Biochemist: The target is a DUF4367 domain-containing protein from Actinomycetota, possibly one domain of a longer chain. Its sequence is: MVRLLNFAGVRIEQGHPTPARSPQPLPSLRSAALDEARRLAHFRIGVPAQLGVPDDVQLADPGPDGAPRVVSLLYRARAVRLDEFDGQLDWAYLKTQPAPDFQWVQIHDGSGMWLPTAHSVTYVDRQGQPHTETARLAGPTLIWTDGMVTYRLEGFSTLDQAISVALSVG
The binder is a 65-residue minibinder, and it starts as: HIEVLEYHESPKGVIFLKLRGRGKIIDVFYDTYSGEADIIYNNKTYKTKTLKEAIKKIREIIARN

Computed backbone of the complex, before any changes:
């Protein structure tokens, strides 16, 4: 089983593990208005101008003060998903790990990766514990950071489309 | 002139660098054991076998129009 390091609150595996039949939601997942999410989060929530107002904003895994660890913007009947976390990425450590197929990318000044094929994704909490019941299959994904927030974008089949959306996050 | 924006080293001897030169952002992975590097610019990865080649490639990217 190939494993990437804990990365923006997820574990990614491309050895084709069998995800749960009915993936469970992230811990304490709830919908919220975007302005409520912005009041609660300890990081700036980016909205991709190219996609506009999300159909749903979801908050997950709140800390003791109610601040969500994960903010998710959903579009196109959940066909497009942007997850946002405040977290550091250890690219040098990631490079030393057995890795799935991916392409290094840059989004503005930020570093990122494009995962062109289906992979399993599992939520990893603040204590580093994977929540295996959340495991699900994801399609092509763009992951990047702006140095303060880490983004995970699903729903686009080509790198060019995903990059265009990522560049519009503001 | 080349500015180092980020520097990170793993326990396994891989160094990640984010560089800026002439407004260009270049990401570099350097394997201190093998001397090999991956240099990322504008969604392309350039692989080199030595540090000397890596420095040359970085300077070429910075110098291009």
């Amino acid at each position: 089983m190939v494993r990437l390091l804990n990365f923006a609150g997820v574990r990614i595996e491309q050895g084709h593990p069998t995800p749960a039949r009915s993936p469970q939601p992230l811990p304490s997942l709830r919908s919220a208005a975007l302005d409520e999410a912005r009041r609660l989060a300890h990081f700036r929530i980016g909205v991709p101008a190219q996609l506009g107002v999300p159909d749903d904003v979801q908050l997950a895994d709140p800390g003791p003060d109610g601040a969500p660890r994960v903010v998710s913007l959903l579009y196109r009947a959940r066909a497009v998903r942007l997850d946002e976390f405040d977290g550091q990425l250890d690219w040098a450590y990631l490079k030393t790990q057995p890795a799935p197929d991916f392409q290094w990318v840059q989004i503005h000044d930020g570093s990122g990766m494009w995962l062109p094929t289906a992979h399993s994704v599992t939520y990893v909490d603040r204590q580093g514990q994977p929540h295996t019941e959340t495991a699900r299959l994801a399609g092509p994904t763009l992951i990047w950071t702006d140095g303060m927030v880490t983004y995970r974008l699903e729903g686009f089949s080509t790198l060019d489309q995903a990059i265009s959306v990522a560049l519009s996050v503001g | 002139h080349i500015e180092v924006l980020e520097y990170h080293e793993s326990p396994k001897g891989v160094i990640f660098l984010k560089l800026r030169g002439r407004g260009k952002i270049i990401d570099v992975f350097y394997d201190t054991y093998s001397g090999e590097a991956d240099i990322i610019y504008n969604n392309k990865t350039y692989k080199t076998k030595t540090l000397k080649e890596a420095i040359k490639k970085i300077r070429e990217i910075i110098a291009r129009n």
How does that starting design sit?

Structural biologist: It is a small sheet with a helix, and the sheet does the touching. Binder F16 and F29 lie on W91 of a target helix, S10 rests on A92, and K12 and V14 reach T96 further along. Binder D38 forms a salt bridge with target K95. On the neighboring target strand, I25, I40 and N42 make backbone hydrogen bonds to Q106, while N43 makes one to Q103. At the far edge, K18 and D27 hydrogen-bond to S111, and K18 also bonds to the backbone of D109.

Biochemist: How far can these claims be trusted?

Structural biologist: Every structure here is modelled, and each verdict comes from how a prediction model rates the interface; nothing has been measured in a lab.

Biochemist: Then take the first step, S10F. It puts a large aromatic ring in place of a tiny polar side chain on strand 1.

Structural biologist: It is a poorer predicted binder, so the starting design remains the current lead. S10 sits snugly on target A92, whereas the model can't place F10 with confidence. My inference is size: a ring is probably too bulky for a spot that serine fills.

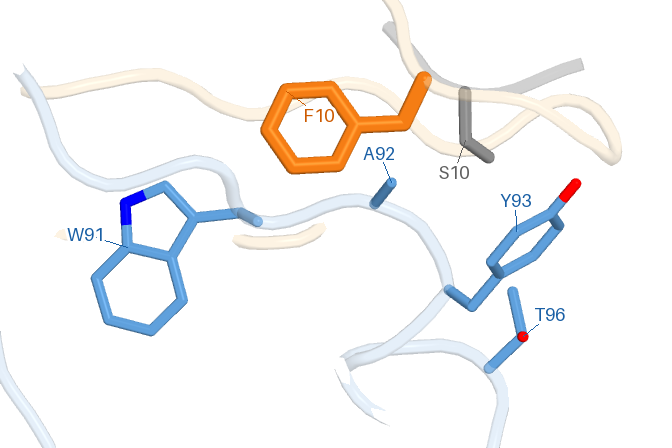
S10F, with the old side chain in gray, the new one in orange and target residues W91, A92, Y93 and T96 in blue. Throughout, dashed lines are the polar contacts of just the one model drawn; the text goes by what most predictions agree on, which may be fewer bonds.

Biochemist: Next is F29V on strand 3, which trades an aromatic ring for a short, branched side chain.

Structural biologist: Predicted affinity is lower, and F29 stays. F29 covers target W91, K95 and W104, but V29 has no reliable placement there. Valine is probably too small to fill the space between those two tryptophans.

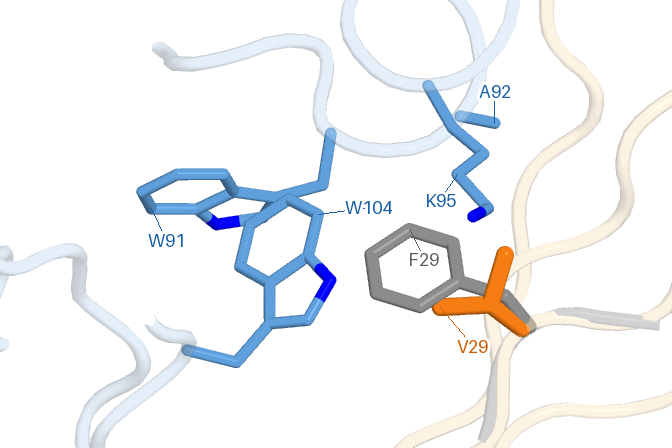
F29V laid onto the earlier design's pose, with target residues W91, A92, K95 and W104.

Biochemist: What about F29M at the same position? Methionine is longer than valine and still hydrophobic.

Structural biologist: That swap is also less likely to bind, by the model, so the lead is unchanged. M29 gets no dependable position against W91, K95 and W104 either. Length and greasiness alone don't seem to be enough; methionine's flexibility may count against it.

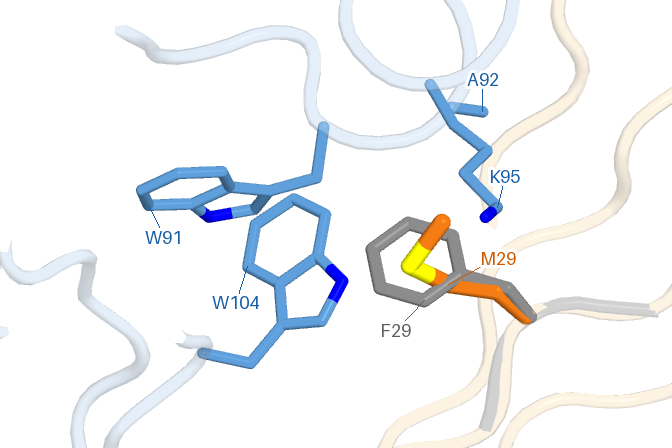
F29M laid onto the earlier design's pose, with target residues W91, A92, K95 and W104.

Biochemist: The following step is V14I on strand 2, which adds a single carbon.

Structural biologist: Predicted affinity is essentially unchanged, and V14 is kept. V14 already lies against target K95 and T96. I14 holds both and touches A92 as well, yet that extra contact brings no predicted benefit. Either side chain seems to suit this patch.

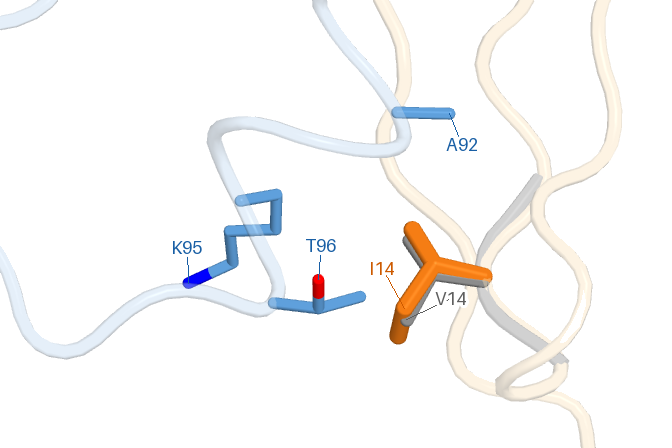
V14I, with target residues A92, K95 and T96.

Biochemist: K12L removes a positive charge from a binder loop and leaves a greasy side chain. How does it fare?

Structural biologist: It is expected to reduce affinity, so K12 stays in the lead. The lysine rests along target T96, while the model is unsure where L12 goes. T96 is polar, so a purely hydrophobic side chain probably gains little beside it.

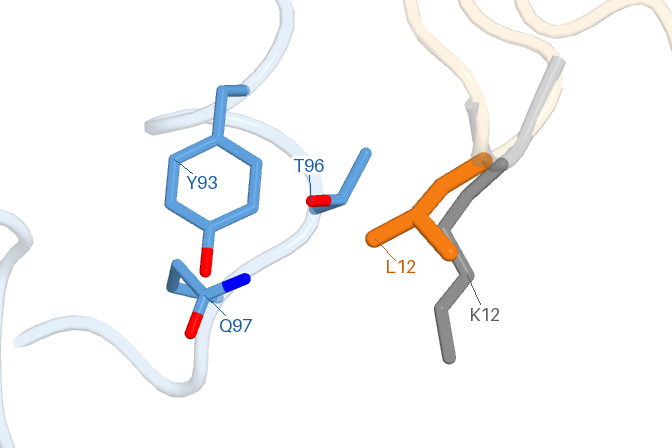
K12L laid onto the earlier design's pose, with target residues Y93, T96 and Q97.

Biochemist: N42K goes the other way, adding a positive charge in the loop after strand 4.

Structural biologist: This one is more likely to bind, by the model, and K42 becomes part of the current lead. N42 has one backbone hydrogen bond to target Q106. K42 keeps a backbone bond to the Q106 side chain and adds one between the two backbones, although neighboring N43 loses its side-chain bond to the Q106 backbone. The lysine side chain itself shows no contact, so the reason for the gain is unclear.

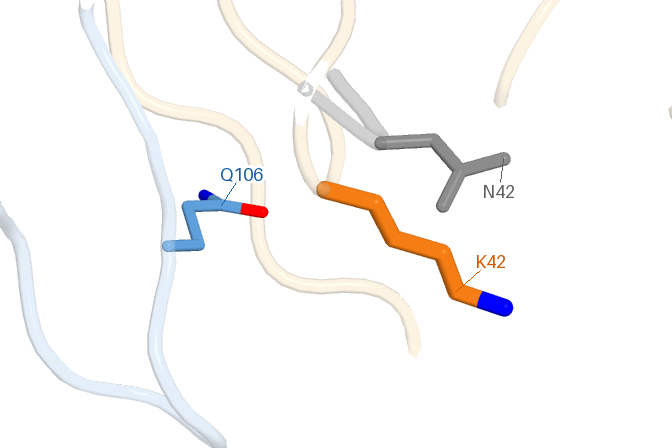
N42K, with target residue Q106.

Biochemist: With K42 in place, the next step is I25N on strand 3: similar in size, but polar.

Structural biologist: It is a poorer predicted binder, and I25 is retained. N25 keeps the backbone bond to target Q106 and the contact with D109, and binder R20 even gains a salt bridge to D109. Meanwhile I40 loses both its backbone bond to Q106 and its packing there. The likely cost is giving up a hydrophobic side chain, with the neighboring strand shifting as a result.

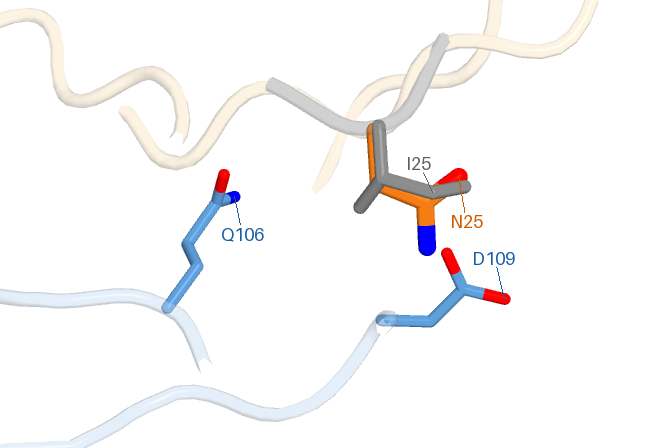
I25N, with target residues Q106 and D109.

Biochemist: Target D109 is acidic. Does I25R, with its positive charge, do any better?

Structural biologist: Predicted affinity is much lower, and the lead again keeps I25. The opposite charge nearby doesn't rescue it: R25 has no trustworthy placement against Q106 or D109. A long, charged side chain probably fits poorly where isoleucine sits.

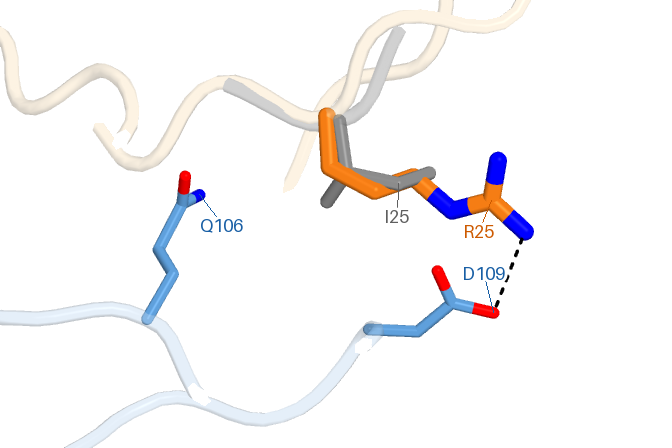
I25R, with target residues Q106 and D109.

Biochemist: Now H8Q, near the start of strand 1, where a ring gives way to a flexible amide.

Structural biologist: That swap is expected to enhance affinity, and Q8 joins K42 in the current lead. H8 only grazes target A92. The Q8 side chain hydrogen-bonds to the backbone of L89, W91 and A92 and lies against D90. Binder D27 also picks up a bond to Q106, while I40 loses its backbone bond there. An amide can both donate and accept hydrogen bonds, which probably suits this exposed stretch of backbone.

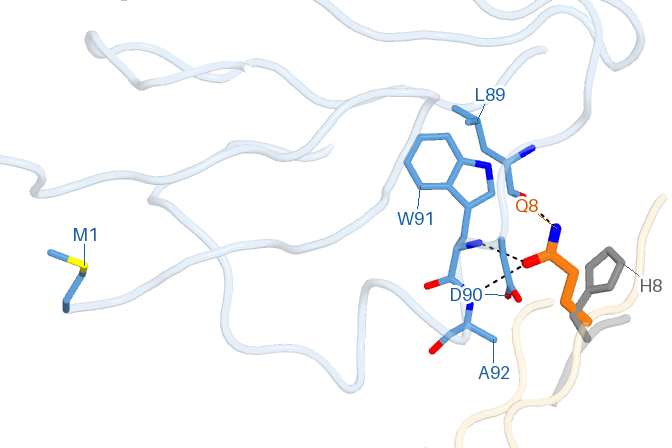
H8Q, with target residues M1, L89, D90, W91 and A92.

Biochemist: One residue along is E9F, which replaces an acidic side chain with an aromatic one.

Structural biologist: It is a far poorer predicted binder, so E9 stays. E9 has only slight contact with target A92, so little is lost directly. F9, however, can't be placed with confidence, and a large hydrophobic ring is probably unwelcome at this position.

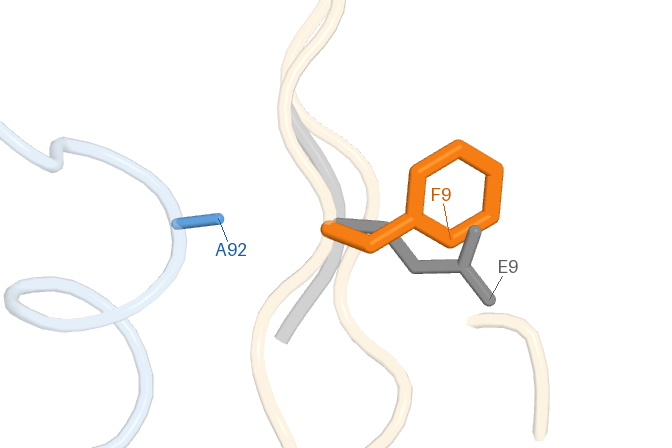
E9F laid onto the earlier design's pose, with target residue A92.

Biochemist: Y33K changes a loop residue from aromatic to positively charged. Does the model notice?

Structural biologist: Hardly: predicted affinity stays about level, and Y33 is kept. Neither side chain has a lasting contact with the target, which fits a position that plays little part in the interface.

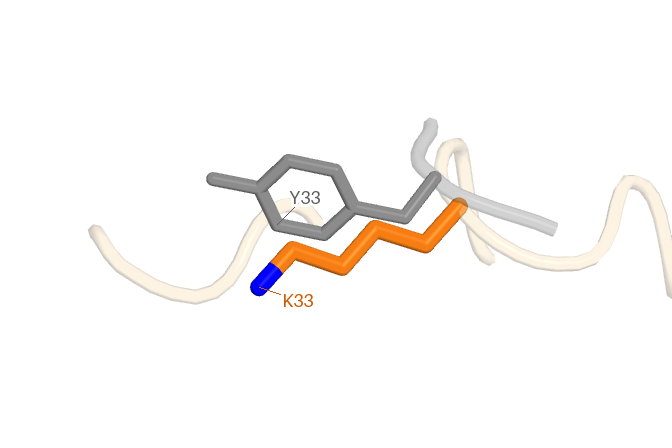
Y33K, with no target residue close enough to be drawn.

Biochemist: D27S, on strand 3, takes away a negative charge and leaves a small hydroxyl.

Structural biologist: It is much less likely to bind, by the model, and D27 remains in the lead. D27 hydrogen-bonds to target Q106 and S111, whereas S27 has only a faint contact with S111. I25 and K42 each lose a backbone bond to Q106, and N43 loses its bond to Q103. R20 gains a salt bridge to D109 and I25 packs on Q106, but neither makes up for it. Serine is probably too short to replace the aspartate's bonds.

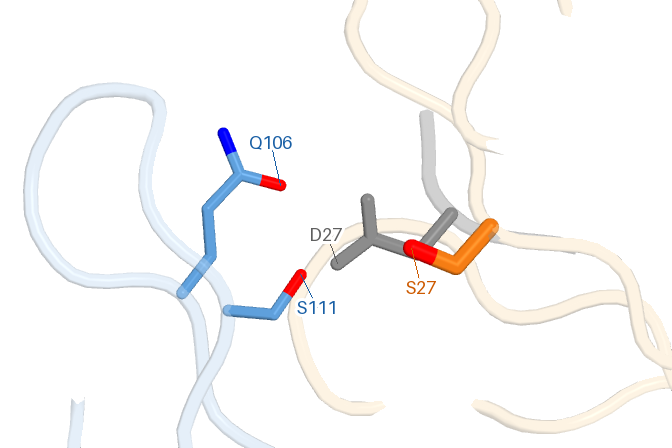
D27S, with target residues Q106 and S111.

Biochemist: D38K reverses a charge on strand 4. What follows?

Structural biologist: Predicted affinity drops sharply, so D38 is retained. D38 makes the salt bridge with target K95; K38 would put two positive charges near each other, and the model finds no convincing position for it. Repulsion is the likely reason.

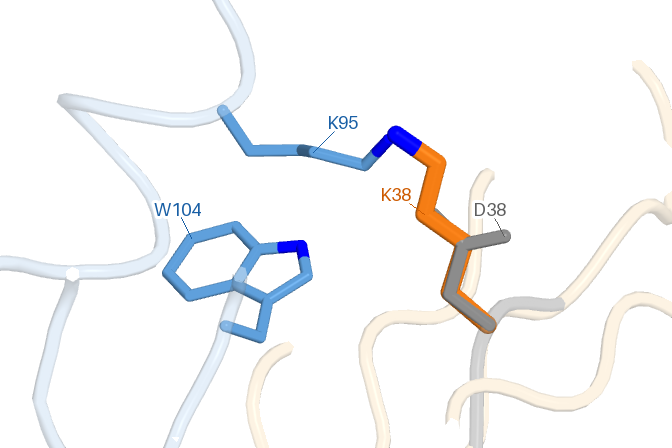
D38K laid onto the earlier design's pose, with target residues K95 and W104.

Biochemist: Position 29 comes up again with F29L, this time on the lead that carries K42 and Q8.

Structural biologist: Here the swap gives a better predicted binder, and L29 is carried forward. L29 keeps all three of the phenylalanine's contacts, W91, K95 and W104, and V14 now reaches A92. Leucine is bulkier than valine and less flexible than methionine, which may be why it succeeds. Those two were tried on the starting design, though, so the comparison isn't perfectly clean, and the contacts don't fully explain why leucine beats phenylalanine.

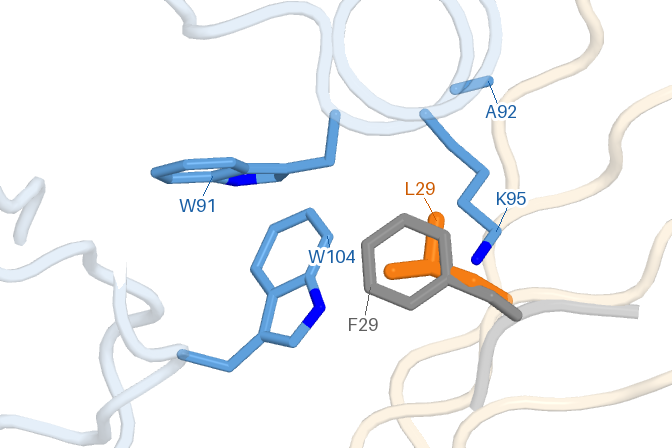
F29L, with target residues W91, A92, K95 and W104.

Biochemist: L5E places a negative charge at a hydrophobic position early in strand 1.

Structural biologist: It is expected to reduce affinity severely, and L5 stays. L5 has no steady contact with the target, so no lost contact explains the fall. E5 is not confidently placed; perhaps the charge disturbs the binder's own packing.

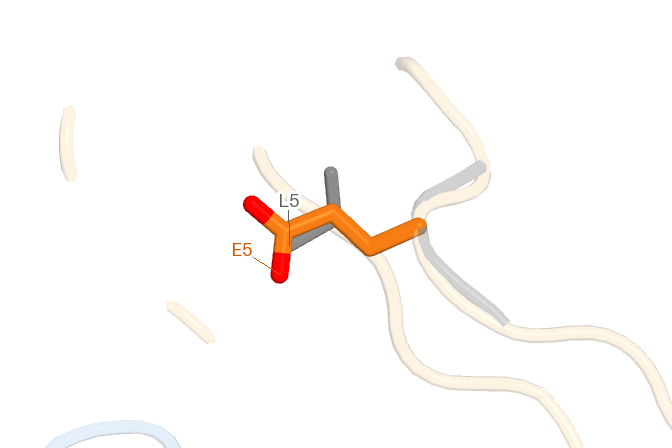
L5E laid onto the earlier design's pose, with no target residue close enough to be drawn.

Biochemist: And I58V, which trims one carbon from a side chain on the helix?

Structural biologist: Predicted affinity is higher, so V58 enters the lead. Neither I58 nor V58 has a steady contact with the target. The one change seen at the interface is that I40 regains its backbone bond to Q106. Any effect must be indirect, and the contacts don't show how it arises.

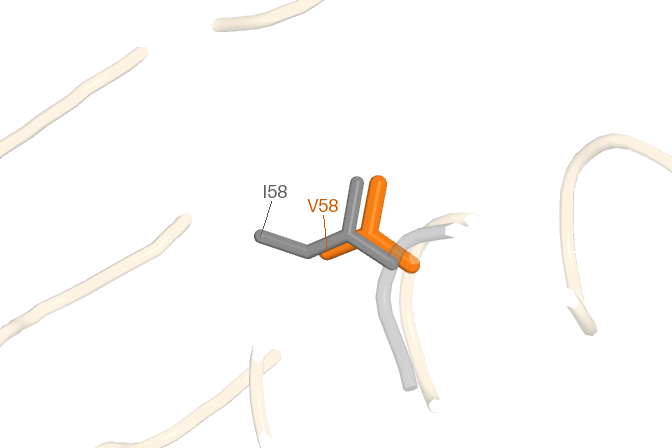
I58V, with no target residue close enough to be drawn.

Biochemist: Where does that leave the overall best?

Structural biologist: It is the lead carrying H8Q + F29L + N42K + I58V, and it is a far better predicted binder than the starting design. Its sequence is: HIEVLEYQESPKGVIFLKLRGRGKIIDVLYDTYSGEADIIYKNKTYKTKTLKEAIKKVREIIARN

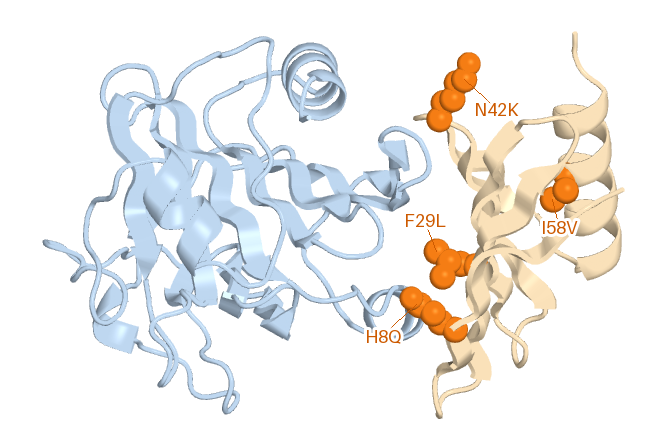
The whole final complex, with the target in pale blue, the binder in pale orange and the side chains that differ from the start as orange spheres.

Biochemist: So what does this target want from a binder?

Structural biologist: The predictions favor a hydrophobic side chain of the right shape at position 29, against W91 and W104. Leucine does best, phenylalanine is workable, and valine and methionine fall short. Beside it, position 14 accepts valine or isoleucine. Position 10, over A92, favors small serine over phenylalanine, and position 8 favors glutamine, which can bond to the exposed backbone from L89 to A92.

Biochemist: And the charged and polar positions?

Structural biologist: Keep acids at 38, facing K95, and at 27, facing Q106 and S111. Lysine suits position 12 better than leucine does, and it helps at 42, though for reasons that remain unclear. Position 25 should stay hydrophobic, since both asparagine and arginine hurt there, even with D109 close by.

Biochemist: What should a designer avoid?

Structural biologist: Avoid positive charge facing K95, and bulky aromatics at 9 and 10. K47 already sits near K95 with the same charge, a possible weakness that no step tests. Residues away from the interface matter too: L5E is predicted to be very harmful and I58V helpful, while Y33K makes little difference. All of this is what the model favors, and whether any of these designs really binds is still unknown.